Student: The target is the AIG1-type G domain of mouse GTPase IMAP family member 8: MPELRVLLMGKRGVGKSAAGNSILGKQVFKTQFSEKQRVTKAFASHSRVWQGKKVLIIDSPEISSWKLDESAVKNHTFPGPHAFLLVTPLGSSLKSDDDVFSIIKRIFGEKFTKFTIVLFTRKEDFEDQALDKVIKENDALYNLTQKFGERYAIFNYRASVEEEQSQVGKLLSQIEKMVQCHSNKPCVIRE

The starting design is a 63-residue minibinder: QELRFETFEALEREFRRRLRRLSRYARREGLSYEEEQARRNRISNRFYRLYKRLEEELAAAAQ

Predicted complex (target, then binder):
Amino acid sequence: MPELRVLLMGKRGVGKSAAGNSILGKQVFKTQFSEKQRVTKAFASHSRVWQGKKVLIIDSPEISSWKLDESAVKNHTFPGPHAFLLVTPLGSSLKSDDDVFSIIKRIFGEKFTKFTIVLFTRKEDFEDQALDKVIKENDALYNLTQKFGERYAIFNYRASVEEEQSQVGKLLSQIEKMVQCHSNKPCVIRE
Amino acid sequence: QELRFETFEALEREFRRRLRRLSRYARREGLSYEEEQARRNRISNRFYRLYKRLEEELAAAAQ
């Protein structure tokens, strides 16, 4: 069964693990409680079958721990992710030049932006706004989407079961289409 | 004697097998996170070199 590796990116507290659980249709991304330091080394991966593919979702530690552990990114995504999924709240101040991207760029090169989809998350109070209009009216969001080739999607945190399934299906189809443009090859590490 | 692969799928399957073996060894021997990560890195570095070699071989064969 062909594997589709998706690396989740995002700052702490932005709903990265929740987005991963929604994509998988199960609650599997949790930091196991421990009185030791095991929480700080939590690359986790879980998979589901979708349309004859093994979709592997890789959840990474916080960005600050990544600059000390580039080798872990490399070995947990070998030979490279097919897609990066940047999870960020719709009201976020995340900018296109954020330091989060320098680590990924150092590992995978500038090409990582061609393998990336921005997944905006919103609370219920943003449900009826047109996503395209919200982005165009916010310079930071607009510049972020331009960095990643205008590939973006949105998840509603309080979607009904049916709405959640529709959101996930649309996102996975968009990921598949992007990956097919790369001949199903992963984003391999920079030399 | 050296590992050679005809497909990326075979290479990736062998990589996963070696990581599973390492995981079992690390649990049995009680390796620290740092010890296990160092061993994972050595396996990963070897397999990145094998991946690049296969990529070059397939590209050359396609000419």

Where do they meet?

Tutor: Two binder helices gather Leu11, Phe15, Phe47, Tyr48 and Tyr51 around a hydrophobic target loop carrying Phe78 and Pro79. Nearby, the target presents charged Glu3 and Arg5, a helix bearing Lys74 and Asn75, and a tail including Val188 and Ile189. All structures and binding outcomes here are computed predictions, not measurements.

Student: With the starting design as the reference, would you expect Arg40Lys to destabilise the complex?

Tutor: No, stability likely stays the same. Arg40, on the binder's second helix, hydrogen-bonds to target Asn75 and His76, whereas lysine only grazes Asn75. Binder Asn41 and Ser44 find new hydrogen bonds, which may compensate. The reference stands.

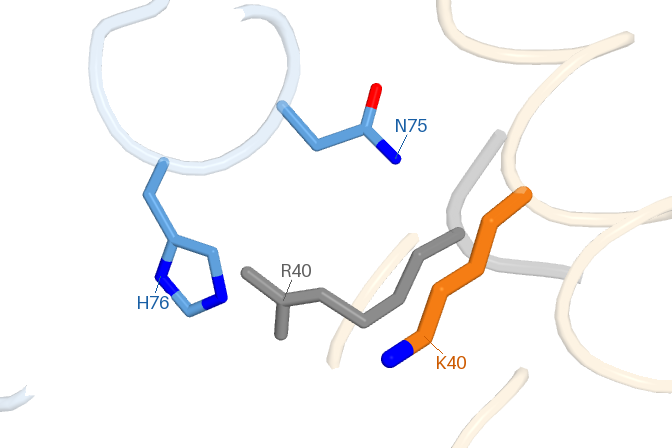
Arg40Lys, with the old side chain in gray, the new in orange, and target Asn75 and His76 in blue. Each close-up shows one of several predicted models, with close polar atoms joined by dashes; only those that persist from model to model count as bonds in the text.

Student: What is the expected outcome of Thr7Ser/Ser44Tyr/Arg46Glu?

Tutor: Probably slightly diminished binding, so the mutant is dropped. Ser44 rests against target Asn75; tyrosine hydrogen-bonds to it and reaches Phe78. However, the binder shifts and its Leu11 leaves Phe78, perhaps to accommodate the bulky ring. Positions 7 and 46 make no lasting contact.

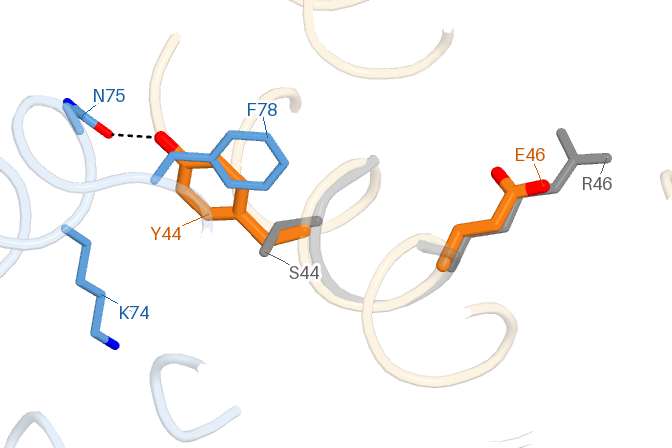
Ser44Tyr and Arg46Glu with target Lys74, Asn75 and Phe78, the old binder overlaid on the new pose.

Student: Does Glu12Trp give the target a stronger partner than the reference?

Tutor: No, a far weaker one is predicted. Glu12, on the first helix, forms a salt bridge with target Arg5 and lies against Pro79. With tryptophan, the binder cannot be placed reliably, possibly because the indole is too large. Glutamate stays.

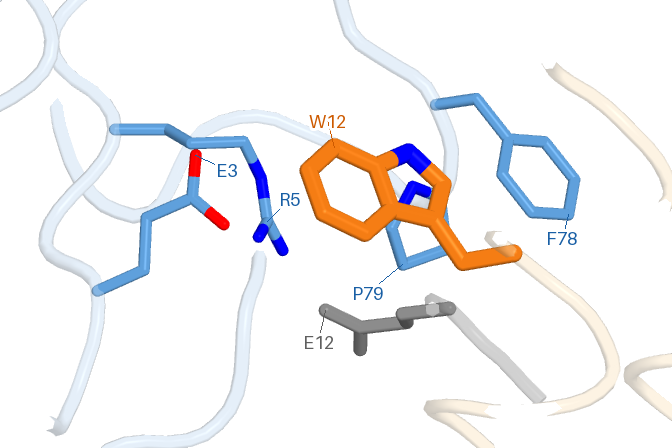
Glu12Trp with target Glu3, Arg5, Phe78 and Pro79.

Student: Weaker or stronger: the binder with Tyr33Glu?

Tutor: Weaker, by prediction, so it is set aside. Tyr33, on the second helix, has no steady partner, while the new glutamate and binder Glu36 both form salt bridges with target Arg38. Binder Arg40 loses its hydrogen bond to target Asn75, but the contacts do not clearly explain the decline.

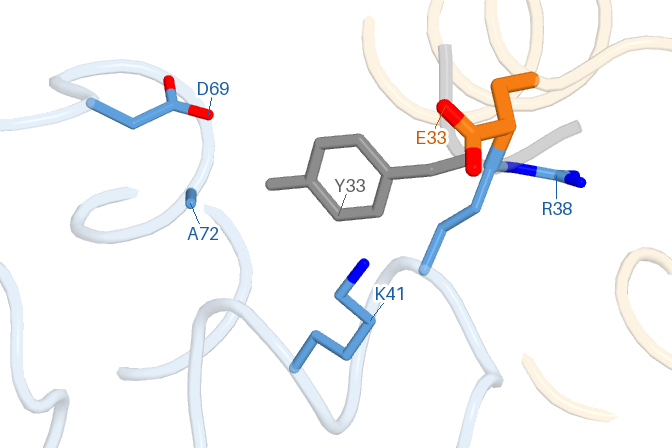
Tyr33Glu with target Arg38, Lys41, Asp69 and Ala72.

Student: Would you expect Tyr33Glu/Arg40Lys/Lys52Arg to destabilise the complex?

Tutor: No, stability is likely about the same, and the reference is unchanged. Here Glu33 has no steady contact, and Lys40 gives up arginine's hydrogen bonds. Where Lys52 merely brushes target Glu191, Arg52 forms a salt bridge, which might offset a cost elsewhere.

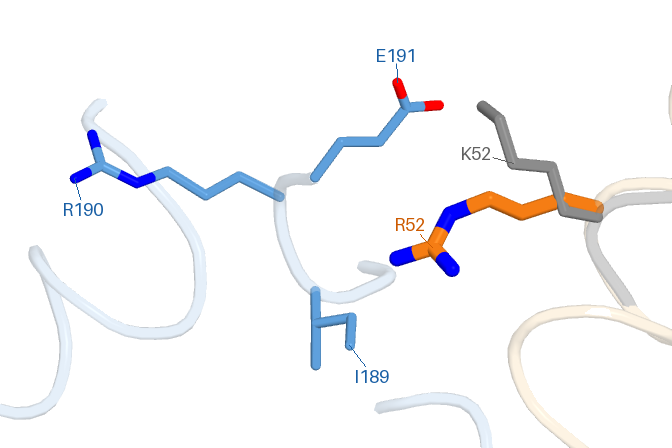
Lys52Arg with target Ile189, Arg190 and Glu191.

Student: What should I expect from Ser44Leu/Tyr48Met/Lys52Arg?

Tutor: Probably improved binding, and this mutant becomes the reference. All three mutations lie on the second helix. Leu44 keeps serine's contact with target Asn75 and adds Lys74 and Phe78. Met48 loses tyrosine's hydrogen bond to the Lys74 backbone but still touches Phe78 and Ile189, while Arg52 pairs with Glu191. Fuller hydrophobic cover of Phe78 is a plausible reason, though no mutation can take sole credit.

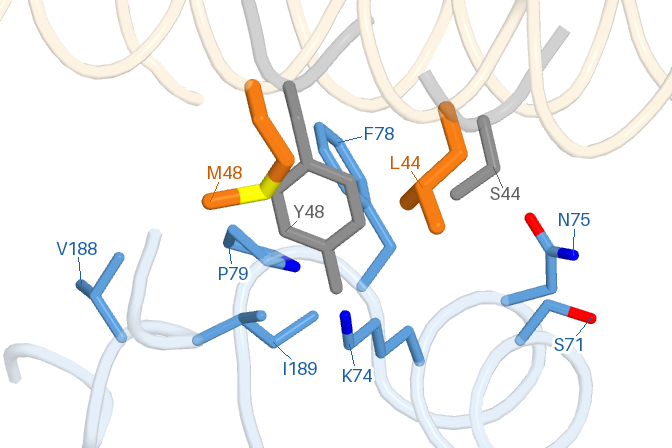
Tyr48Met and Ser44Leu with target residues including Lys74, Asn75, Phe78 and Ile189.

Student: Does Glu12Ile make a stronger partner?

Tutor: Yes, it is predicted to, and it joins the reference. Glutamate's salt bridge with target Arg5 goes, but so does its closeness to negatively charged Glu3. Isoleucine nestles against both Phe78 and Pro79. Given the tryptophan result, this spot seems to suit a hydrophobic side chain of moderate size.

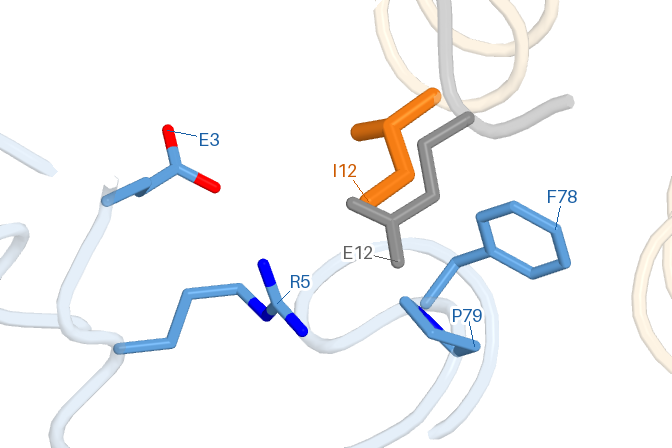
Glu12Ile with target Glu3, Arg5, Phe78 and Pro79.

Student: Weaker or stronger with Leu3Pro/Leu19Gln/Ser23Ala?

Tutor: Neither, as modelled, so none is kept. On the first helix, Gln19 trades leucine's packing against target Asn75 for a hydrogen bond, apparently an even exchange. Ala23 newly skims target Lys41, and loop position 3 remains without a steady partner.

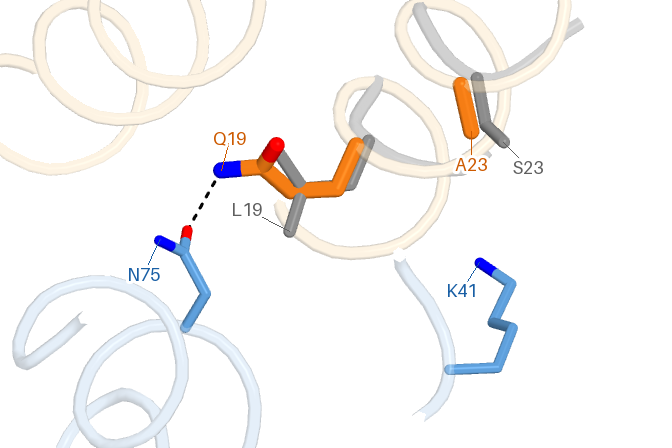
Leu19Gln and Ser23Ala with target Lys41 and Asn75.

Student: Would Gln37Arg/Arg40Lys/Ala59Glu destabilise the complex?

Tutor: No, it is likely stabilised slightly, making this the reference. Along the second helix, Arg37 exchanges glutamine's hydrogen bond to target Asp69 for packing against Ser71. Position 40 only grazes Asn75 either way. Glu59 forms a salt bridge with target Lys185 where alanine has no contact, a possible source of the small gain.

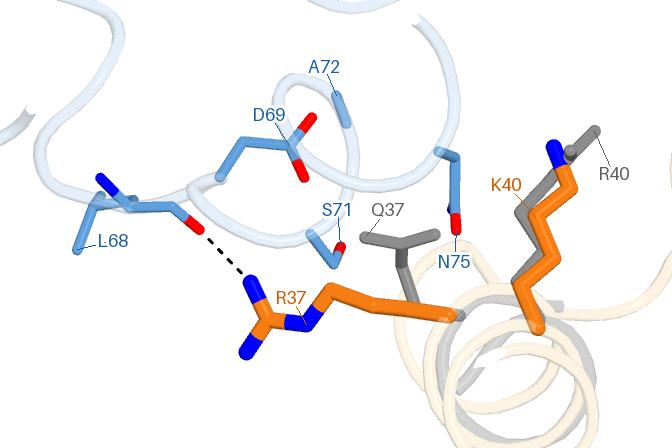
Gln37Arg and Arg40Lys with target residues including Asp69, Ser71 and Asn75.

Student: What is the expected outcome of Met48Asp?

Tutor: Probably greatly diminished binding, so methionine stays. Met48 sits against target Phe78, Pro79 and Ile189, and with aspartate no dependable binding arrangement emerges. Burying a short, charged side chain there would presumably strip away its water without supplying a partner.

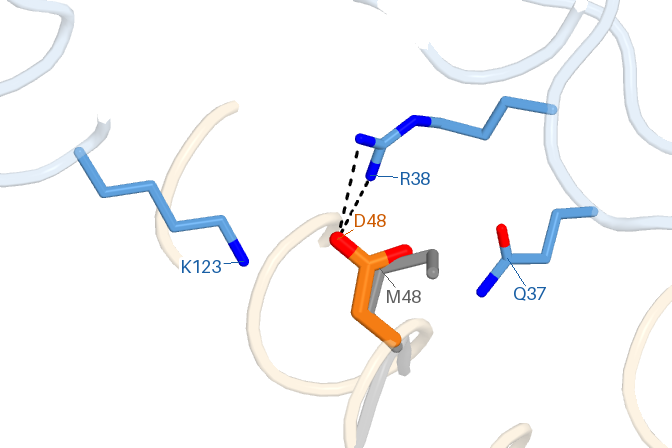
Met48Asp with target Gln37, Arg38 and Lys123, the old binder overlaid on the new pose.

Student: Does Arg16Leu/Phe47Leu/Met48Val give the target a stronger partner?

Tutor: No, a far weaker one is expected, and the reference holds. Arg16 pairs with target Glu3, while Phe47 and Met48 press against Phe78. The mutant's placement is too uncertain to read new contacts. Losing the salt bridge or shrinking the hydrophobic side chains could each contribute.

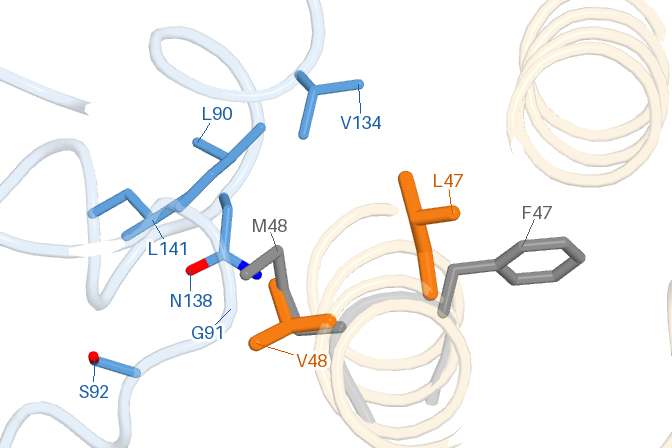
Met48Val and Phe47Leu with target residues including Leu90, Val134 and Leu141, the old binder overlaid on the new pose.

Student: Weaker or stronger: the binder with Leu44Ser/Arg52Lys/Arg53Ala?

Tutor: Weaker in the prediction, so it is discarded. Ser44 hydrogen-bonds to target Asn75 but gives up leucine's packing against Lys74 and Phe78. Lys52 forms a salt bridge with Glu191, which Arg52 only brushes in this reference, and position 53 has no steady contact. Lost packing at 44 seems the likeliest cause.

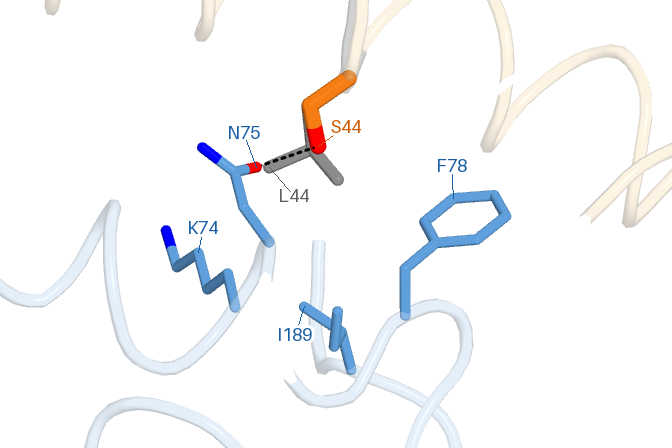
Leu44Ser with target Lys74, Asn75, Phe78 and Ile189.

Student: Would you expect Glu9Ile to destabilise the complex?

Tutor: No, stability likely stays the same, and Glu9 remains. Either side chain only skims target Met1 and Pro2, so extra hydrophobicity probably has little surface to bury at this edge.

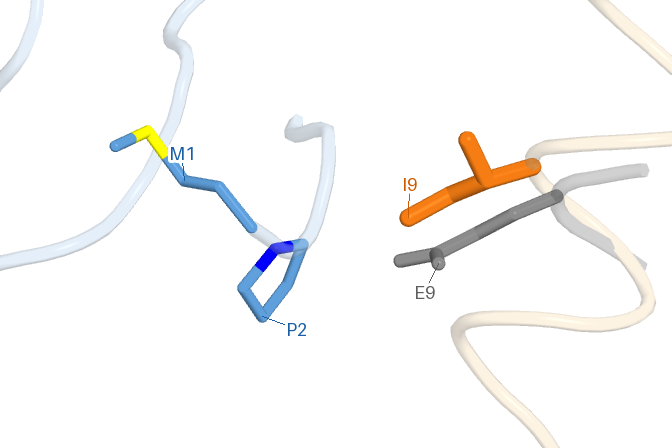
Glu9Ile with target Met1 and Pro2.

Student: What is the expected outcome of Ile12Glu/Arg37Gln/Glu59Ala?

Tutor: Probably diminished binding, so these reversions are rejected. Glu12 regains its salt bridge with target Arg5 but again sits near Glu3, and binder Arg16 loses its own bridge to Glu3. Gln37 makes only glancing contacts, and Ala59 cannot pair with target Lys185. This agrees with the earlier gains, without separating their causes.

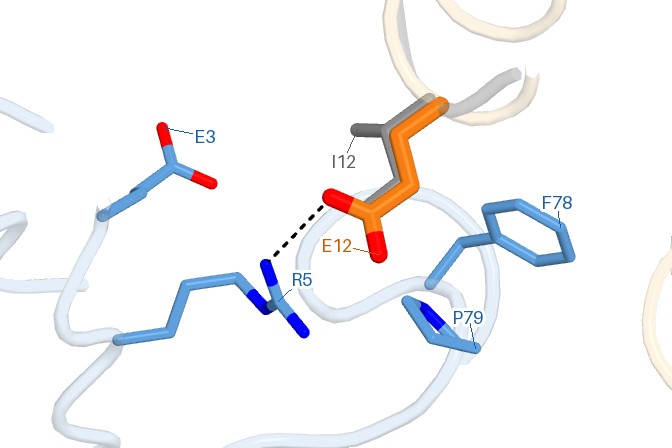
Ile12Glu with target Glu3, Arg5, Phe78 and Pro79.

Student: Which design is best overall?

Tutor: The one carrying Glu12Ile/Gln37Arg/Arg40Lys/Ser44Leu/Tyr48Met/Lys52Arg/Ala59Glu, which has a confidently modelled interface and is predicted to bind far better than the start.

Its sequence is: QELRFETFEALIREFRRRLRRLSRYARREGLSYEEERARKNRILNRFMRLYRRLEEELEAAAQ

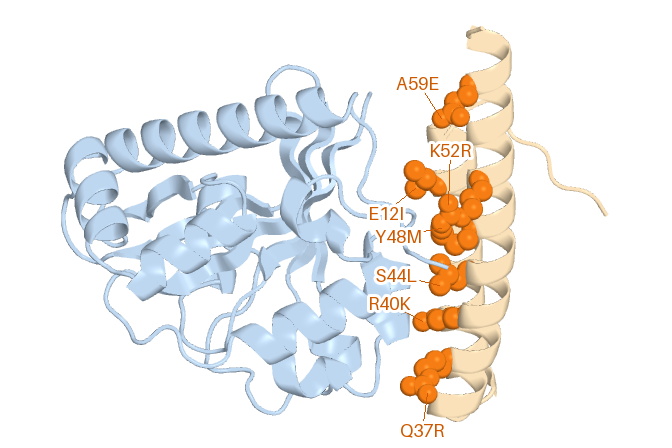
The whole final complex, with the target pale blue, the binder pale orange and side chains that differ from the start as orange spheres.

Student: What does this target want from a binder?

Tutor: The predictions favor a hydrophobic cradle around target Phe78 and Pro79, extending to Val188 and Ile189, built from binder Leu11, Ile12, Phe15, Leu44, Phe47, Met48 and Tyr51. Medium-sized nonpolar side chains appear best at 12, 44 and 48, although Leu44 and Met48 arrive together. At the rim, the favored design pairs positive Arg16 with target Glu3 and negative Glu59 with Lys185, while positions 9, 19 and 40 seem tolerant.

The predictions argue against tryptophan at 12, aspartate at 48, and trimming 16, 47 and 48 together. They also caution against trading packing around Phe78 for polar contacts, or assuming that an added salt bridge will help.